Mutating a minibinder against bacterial gluconokinase

The target is bacterial gluconokinase: MKMPNIVVMGVAGCGKSSLGEALSETLGATFIEGDAFHPAENIARMSAGIPLTDADRASWLGVLAARLASGRAGGERMVLACSALKRRYRDALREGDPGLLFVHLSGSRNLIAERMAARSAHFMPQSLIDSQFRDLEALQPDEQAIVCDIQQPLASLRDRVLEQLHSK

The starting minibinder is: SAMLRMFELLMELFKMAGSGGDMSASLERDEDGKHVFEMDVADPEVSNNPEFQRLKAELQRRLEKQDDAKAVEKMFEQFFLMMQ

Here is the predicted structure of the unmutated complex.
Amino acid sequence: MKMPNIVVMGVAGCGKSSLGEALSETLGATFIEGDAFHPAENIARMSAGIPLTDADRASWLGVLAARLASGRAGGERMVLACSALKRRYRDALREGDPGLLFVHLSGSRNLIAERMAARSAHFMPQSLIDSQFRDLEALQPDEQAIVCDIQQPLASLRDRVLEQLHSK
Amino acid sequence: SAMLRMFELLMELFKMAGSGGDMSASLERDEDGKHVFEMDVADPEVSNNPEFQRLKAELQRRLEKQDDAKAVEKMFEQFFLMMQ
């Protein structure tokens, strides 16, 4: 029985890569860091201080969807870290793998801000945190998803996801 | 481009530091208005790694050559938005 590939999602600072790496290690899956897949054009724009447009993000999500599709064709188990804040971004990823399980690492704005302050010196702009929460669209009932509370320790988050995978 | 290379150096540094580990990073201006990049990683296998220290020094050297402080700050803002 084939287990679903996983997307670990959430706002910046929620711990996407940490949980994604832990799940990948436990499942024997390939961990995919979504930020590593930006097209060169997106890297150039960001390096010039220019925010990405919706079209720029669509290009990036298309690359990720293609990576997911390729891995599925080869029988690869995958865990992807990607913010995936909007429903249409999640839909774009599903073009590559319709059976994706989304794991939302959920936390309050204040908790995220505290974690970012502890990790980023020199004032990570609060407006960037606010914009991510503004962009975040809740997982809808027709989406295959788990919502996890980031106040829990990493091992507890991992175990909860594994438990849900086995209950299917 | 010089900005692109600095962005790539940041990507390499954060990749070496890993995710979810104890670390901090900042971009500040010193008393002369020059940008200083600071990055502290608790894991000694990273902080003592000569390549990590070389990349940090290379980034700092390139920052000292940049005349457009606002462009540097906008680039760092996009990097941190991309990363977290």

All structures and outcomes here are computed, with each design judged at its predicted interface, and none is measured.

What does E8Q/K74R/M75A do to the starting design? Binder E8 has no lasting contact, K74 rests on target G49, and M75 on target S47. Predicted affinity decreases. A75 still meets S47, but R74 only grazes G49, and binder S19 loses its hydrogen bond to target E21. Alanine may cover less surface than methionine, though the mutations are not tested separately.

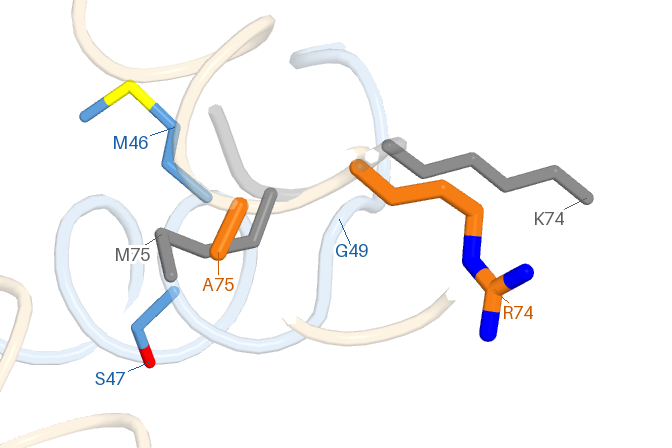
M75A and K74R near target M46, S47 and G49, with old side chains gray, new ones orange and target residues blue. These views use one predicted model apiece and draw its polar contacts as dashes; a bond that most other predictions lack is treated as absent in the text.

How does F7H/M23Q/M75N/Q78Y fare? Binder F7 lies against target I43, M46 and S47, M23 brushes target A118 and R119, M75 meets S47, and Q78 fits against target M46, G49, I50 and P51. The predicted loss is large, and no reliable pose emerges. Three hydrophobic side chains become polar while position 78 grows, so weaker packing and crowding are both plausible.

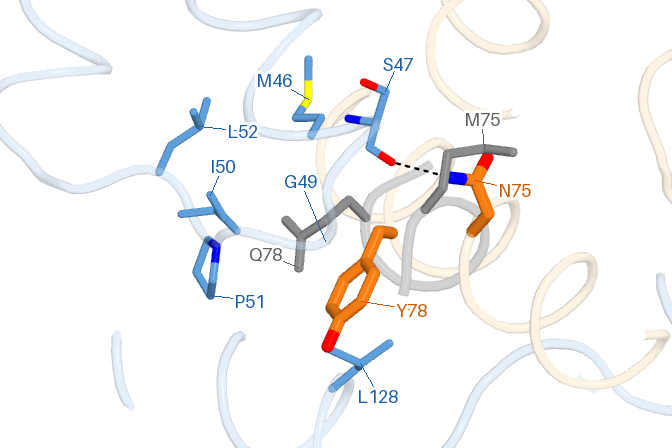
Q78Y and M75N beside target M46, S47 and G49 through L52.

Does L55Q/K74R/M83R change anything? Binder L55 makes no consistent target contact, K74 sits on target G49, and M83 grazes target D35. The trial is predicted to be neutral, so the starting design remains the incumbent, the best so far. R74 keeps the G49 contact, while R83 only skims target E33 and D35. Opposite charges that hardly meet probably contribute little.

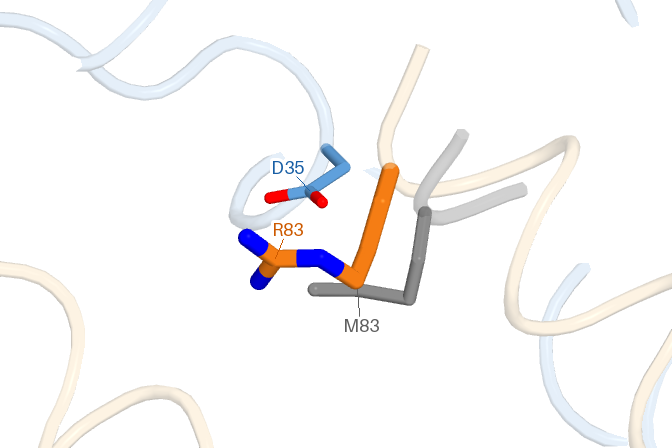
M83R near target D35.

What follows from F7Y/K74T? Binder F7 covers target I43, M46 and S47, and K74 reaches target G49. The variant ranks far worse and cannot be placed with confidence. Tyrosine may push a hydroxyl into a largely nonpolar patch, and threonine is shorter than lysine and less suited to a helix. Either could be responsible.

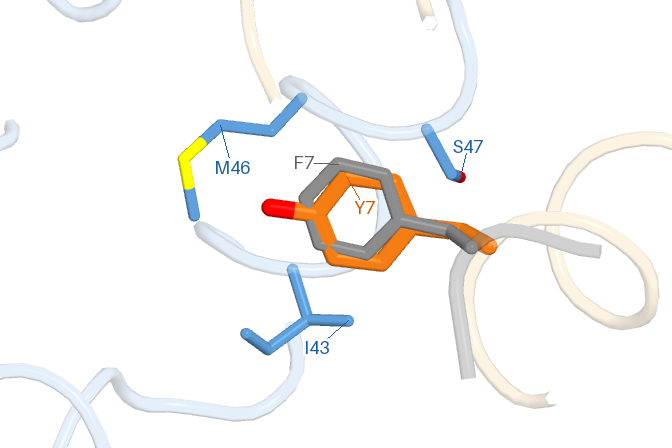
F7Y against target I43, M46 and S47.

Where does L4Y/M11Y/A25G/E77M land? Binder L4 touches target I43 and S47, M11 touches I43, A25 shares a backbone hydrogen bond with target R119, and E77 lies on target L128. It comes out behind in the prediction. Y4 trades S47 for target A44, Y11 leaves I43, and M77 stays on L128. G25 lacks the R119 bond, perhaps because glycine loosens the strand. Binder F14 gains target F123, while binder E28 loses target H122.

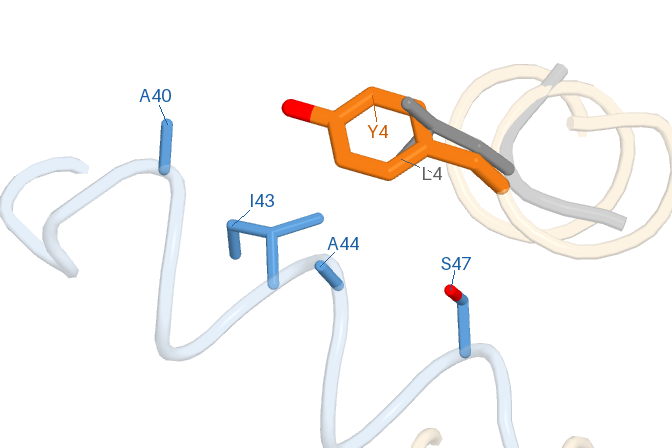
L4Y among target A40, I43, A44 and S47.

What is the effect of S24T/M83I/Q84S? Binder S24 and M83 lightly touch target R119 and D35, respectively. The terminal Q84 contacts target A12 and M116 and hydrogen-bonds to the backbone of target G13. Predicted affinity increases, and this variant becomes the incumbent. T24 and I83 remain marginal, and binder S26 loses target H122. S84 keeps A12 and forms a backbone hydrogen bond to target K16. A smaller side chain may let the chain end settle into this site, although all three mutations share the result.

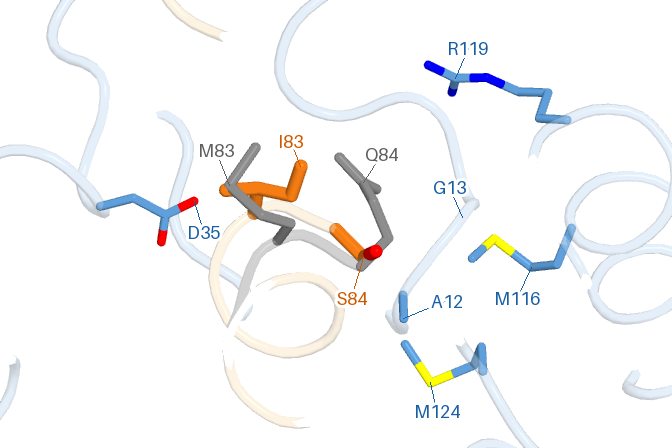
Q84S and M83I near target A12, G13, D35 and M116.

How does F7M/Q78L/L81F/M82Y compare with the new incumbent? Binder F7 and Q78 hold the patch around target M46, L81 touches target Q132, and M82 nestles against target D35, H38 and M46. It ranks much worse. M7 loses target I43, while L78 keeps glutamine's partners and F81 adds target M124 and L128. Y82 leaves D35 and H38 for target P51 and L52, hydrogen-bonding to the L52 backbone. Binder S84 loses target A12 and K16, suggesting that the larger rings displace the chain end.

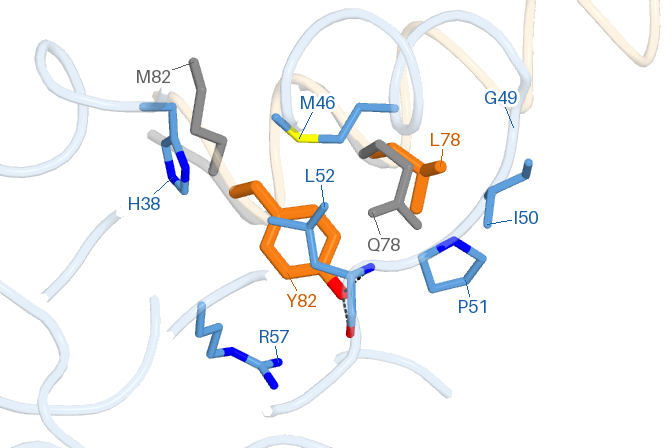
Q78L and M82Y near target H38, M46, P51 and L52.

What happens with S19P/G21A in the binder's loop? S19 touches target S17 and hydrogen-bonds to target E21, while G21 has no stable partner. The result is a predicted gain, and both mutations are carried forward. P19 gives up the hydrogen bond but lies against target S17, E21 and F31, and A21 makes a backbone hydrogen bond to target R119. Both substitutions restrict the backbone, which may hold the loop in a shape that fits.

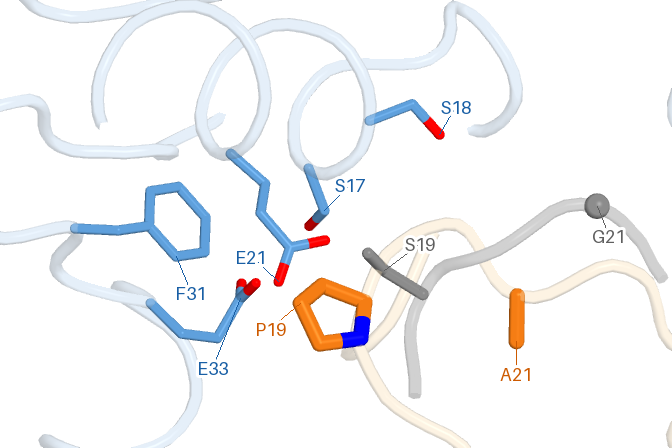
S19P and G21A near target S17, S18, E21 and F31.

Which way does A25D/F76Y move the prediction? Binder A25 pairs with the backbone of target R119, and both A25 and F76 touch target F123. The pair is predicted to be deleterious. D25 keeps the backbone bond but loses F123, and binder A21 loses its bond to R119. Y76 stays on F123, joined by binder E73. Aspartate is probably a poor neighbor for that ring, though the added tyrosine hydroxyl may also matter.

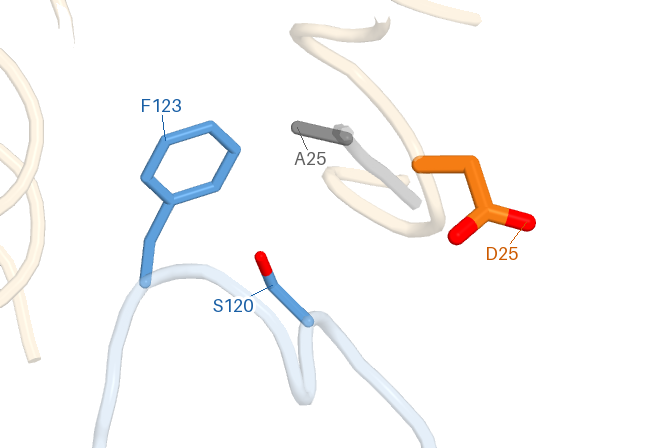
A25D beside target S120 and F123.

What about F7L/F76Y/F80Y/L81Y? Binder F7 occupies the patch at target I43, M46 and S47. F76 touches target F123, F80 touches target S120 and F123, and L81 meets target M124 and Q132. Predicted affinity decreases sharply, leaving no dependable pose. Three new hydroxyls near a mostly hydrophobic surface may be hard to satisfy, and leucine offers less area than phenylalanine.

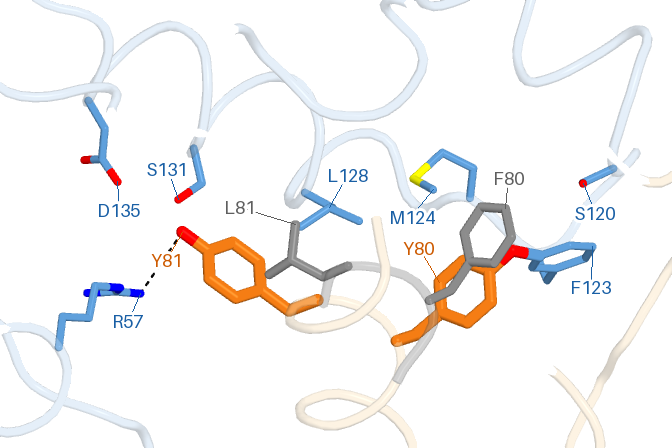
L81Y and F80Y near target S120, F123, M124 and L128.

How does M11R/A17P/E73R/K74R perform? Binder M11 leans on target I43, K74 now only brushes target G49, and A17 and E73 have no persistent contacts. It ranks better and becomes the incumbent. R11 hydrogen-bonds to the backbone of target D35, and R74 settles on G49. P17 and R73 stay out of contact, but binder P19 now touches target S18, and binder G20 forms a backbone hydrogen bond to it. Arginine's reach and a stiffer loop may both help. K74R also appeared in a predicted loss and a neutral trial, so it cannot simply take the credit.

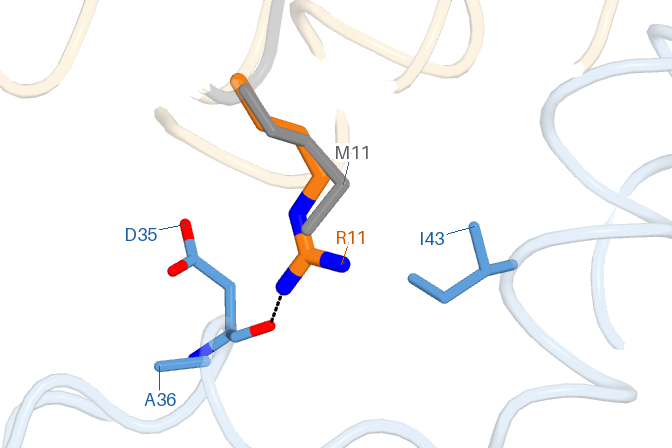
M11R near target D35, A36 and I43.

What comes of E77K/S84Q? Binder E77 rests on target P125, and S84 touches target A12 and M116, with backbone hydrogen bonds to target G13 and K16. The variant falls far behind in the prediction, and its pose is uncertain. Glutamine was compatible with a pose in the starting design, which casts some suspicion on the charge reversal at 77, without isolating it.

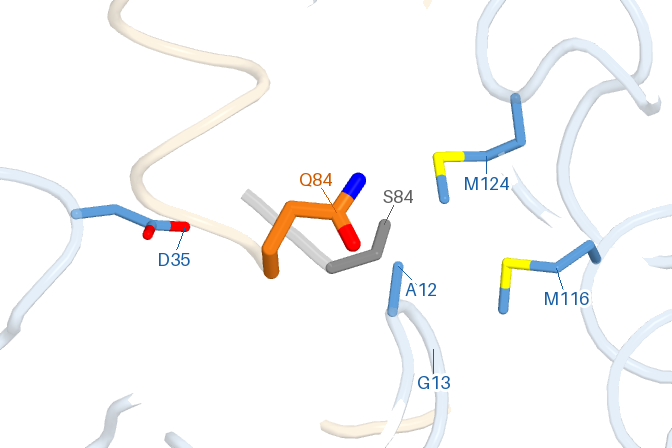
S84Q near target A12, G13 and M116.

What does A25F/F76D do? Binder A25 makes the backbone bond to target R119, and F76 contacts target F123. The predicted loss is severe, with no trustworthy placement. Phenylalanine may crowd the strand contact, while aspartate replaces a ring suited to F123 with a charge that prefers water.

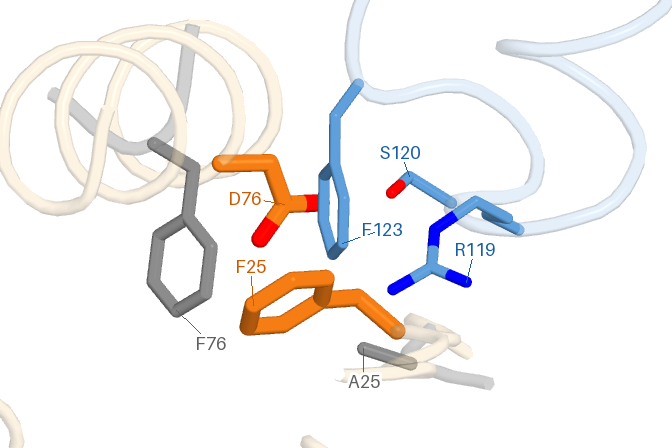
A25F and F76D, laid onto the incumbent's pose, near target R119, S120 and F123.

How does A21L/E77K/S84Y rank? Binder A21 bonds through its backbone to target R119, E77 touches target P125, and S84 sits among target A12, G13, K16 and M116. It ranks far worse, and the model finds no convincing pose. Two small residues become bulky where the binder's backbone approaches the target, so crowding is plausible, but E77K again confounds the reading.

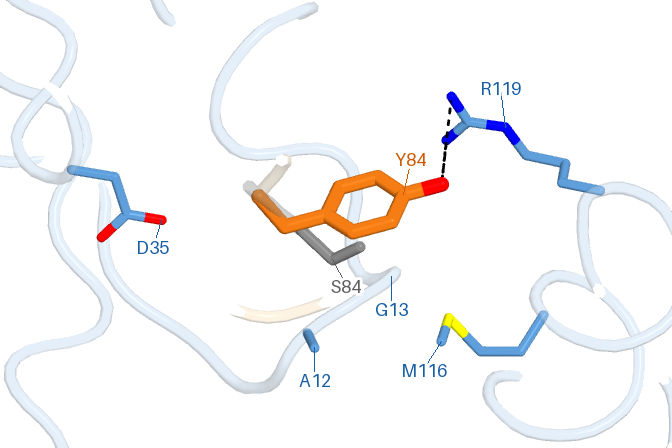
S84Y near target A12, G13, M116 and R119.

What is the outcome of M23I/F76M? Binder M23 skims target R119, and F76 lies on target F123. Predicted affinity decreases greatly. M76 still reaches F123, but I23 has no regular contact, and binder P19 and G20 both lose target S18. Branched isoleucine may disturb the nearby loop, or methionine may replace the ring poorly. The contacts do not fully explain so large a change.

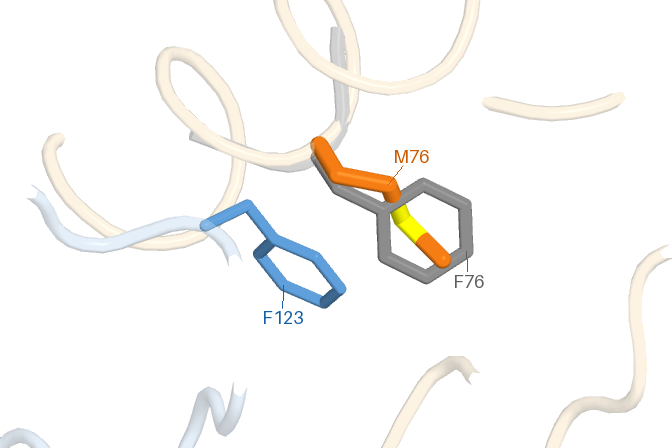
F76M beside target F123.

Where does A25D/E77A end up? Binder A25 is bonded to the backbone of target R119, and E77 meets target P125. It is predicted to be strongly deleterious, with no well-defined pose. A25D retained a pose when paired with F76Y, so shortening residue 77 may add to the cost, although the incumbent has also changed since then.

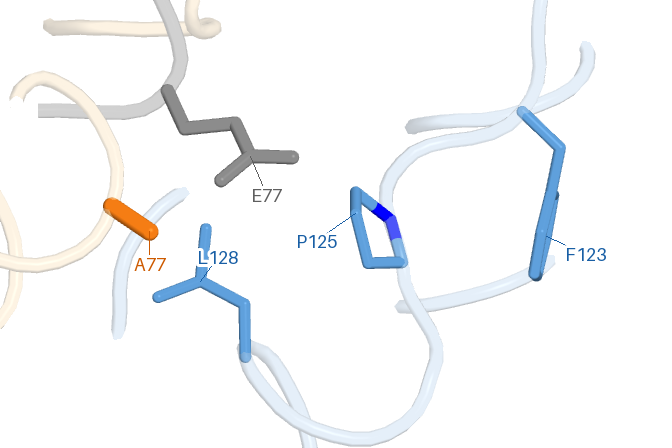
E77A near target F123, P125 and L128.

What follows from P19K/E28K/E77V? Binder P19 lies on target S17, S18 and E21, E28 now has no lasting contact, and E77 touches target P125. The variant comes out well behind in the prediction, and the pose shifts. Neither lysine engages the target, and V77 only grazes target D35. Binder L4 loses target I43, and the hydrogen bonds from binder R11 and G20 disappear. Loss of the rigid proline and a sizable rise in positive charge are possible causes.

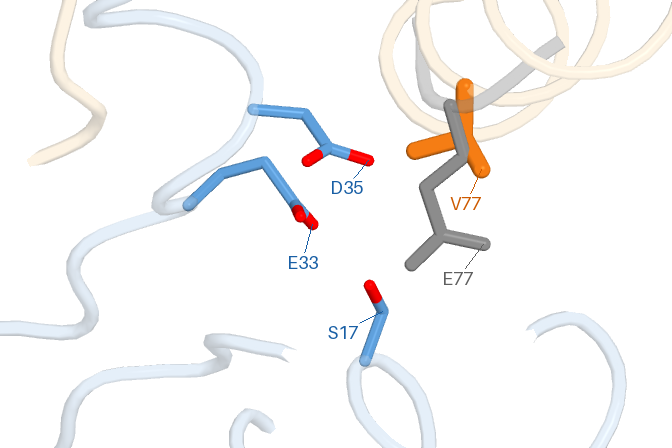
E77V near target S17, E33 and D35, with the incumbent laid onto the variant's pose.

How does A25R/E28D/E77K fare? Binder A25 pairs with target R119, E28 has no stable partner, and E77 contacts target P125. It ranks much worse and yields no reliable pose. Arginine brings bulk and like charge next to R119, which may be unfavorable, but this trial also shares E77K with other large predicted losses.

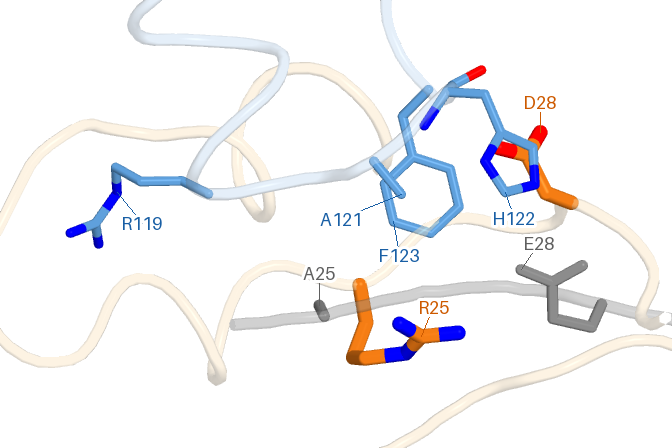
A25R and E28D, laid onto the incumbent's pose, near target R119, H122 and F123.

The best design overall combines S24T/M83I/Q84S, S19P/G21A and M11R/A17P/E73R/K74R. It ranks far better than the start, with a confidently predicted interface.

Its sequence is: SAMLRMFELLRELFKMPGPGADMTASLERDEDGKHVFEMDVADPEVSNNPEFQRLKAELQRRLEKQDDAKAVRRMFEQFFLMIS

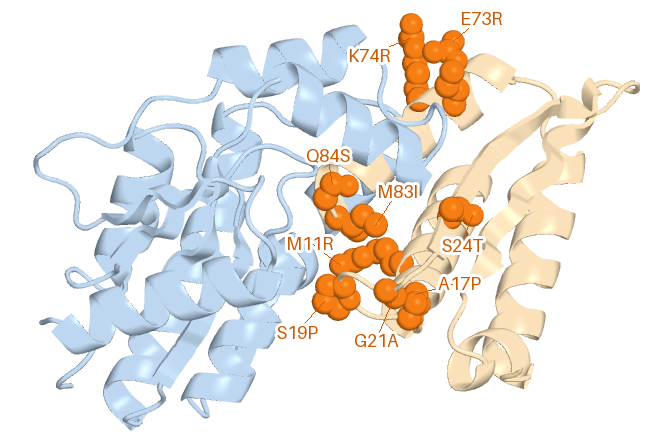
The final complex, with the target pale blue, the binder pale orange and side chains that differ from the start as orange spheres.

Since every trial combines mutations, preferences at single positions remain inferences. The predictions favor hydrophobic cover around target I43, M46 and S47, supplied by binder L4, F7, M75 and M82, with Q78 alongside and R74 on target G49. Around target F123, M124 and L128, they favor phenylalanines at binder positions 76 and 80 and leucine at 81, with E77 against target P125.

They also favor hydrogen bonds involving the backbone. Small binder residues at 20, 21, 25 and 84 bring the main chain to target S18, R119, G13 and K16, proline at 19 probably steadies the loop, and the long R11 reaches the backbone of target D35.

The predictions disfavor bulk at the small positions, charge at 25, and polar replacements in the hydrophobic patches. Every variant that replaces binder F7, A25, F76 or E77 ranks worse, so those residues are the safest to leave alone.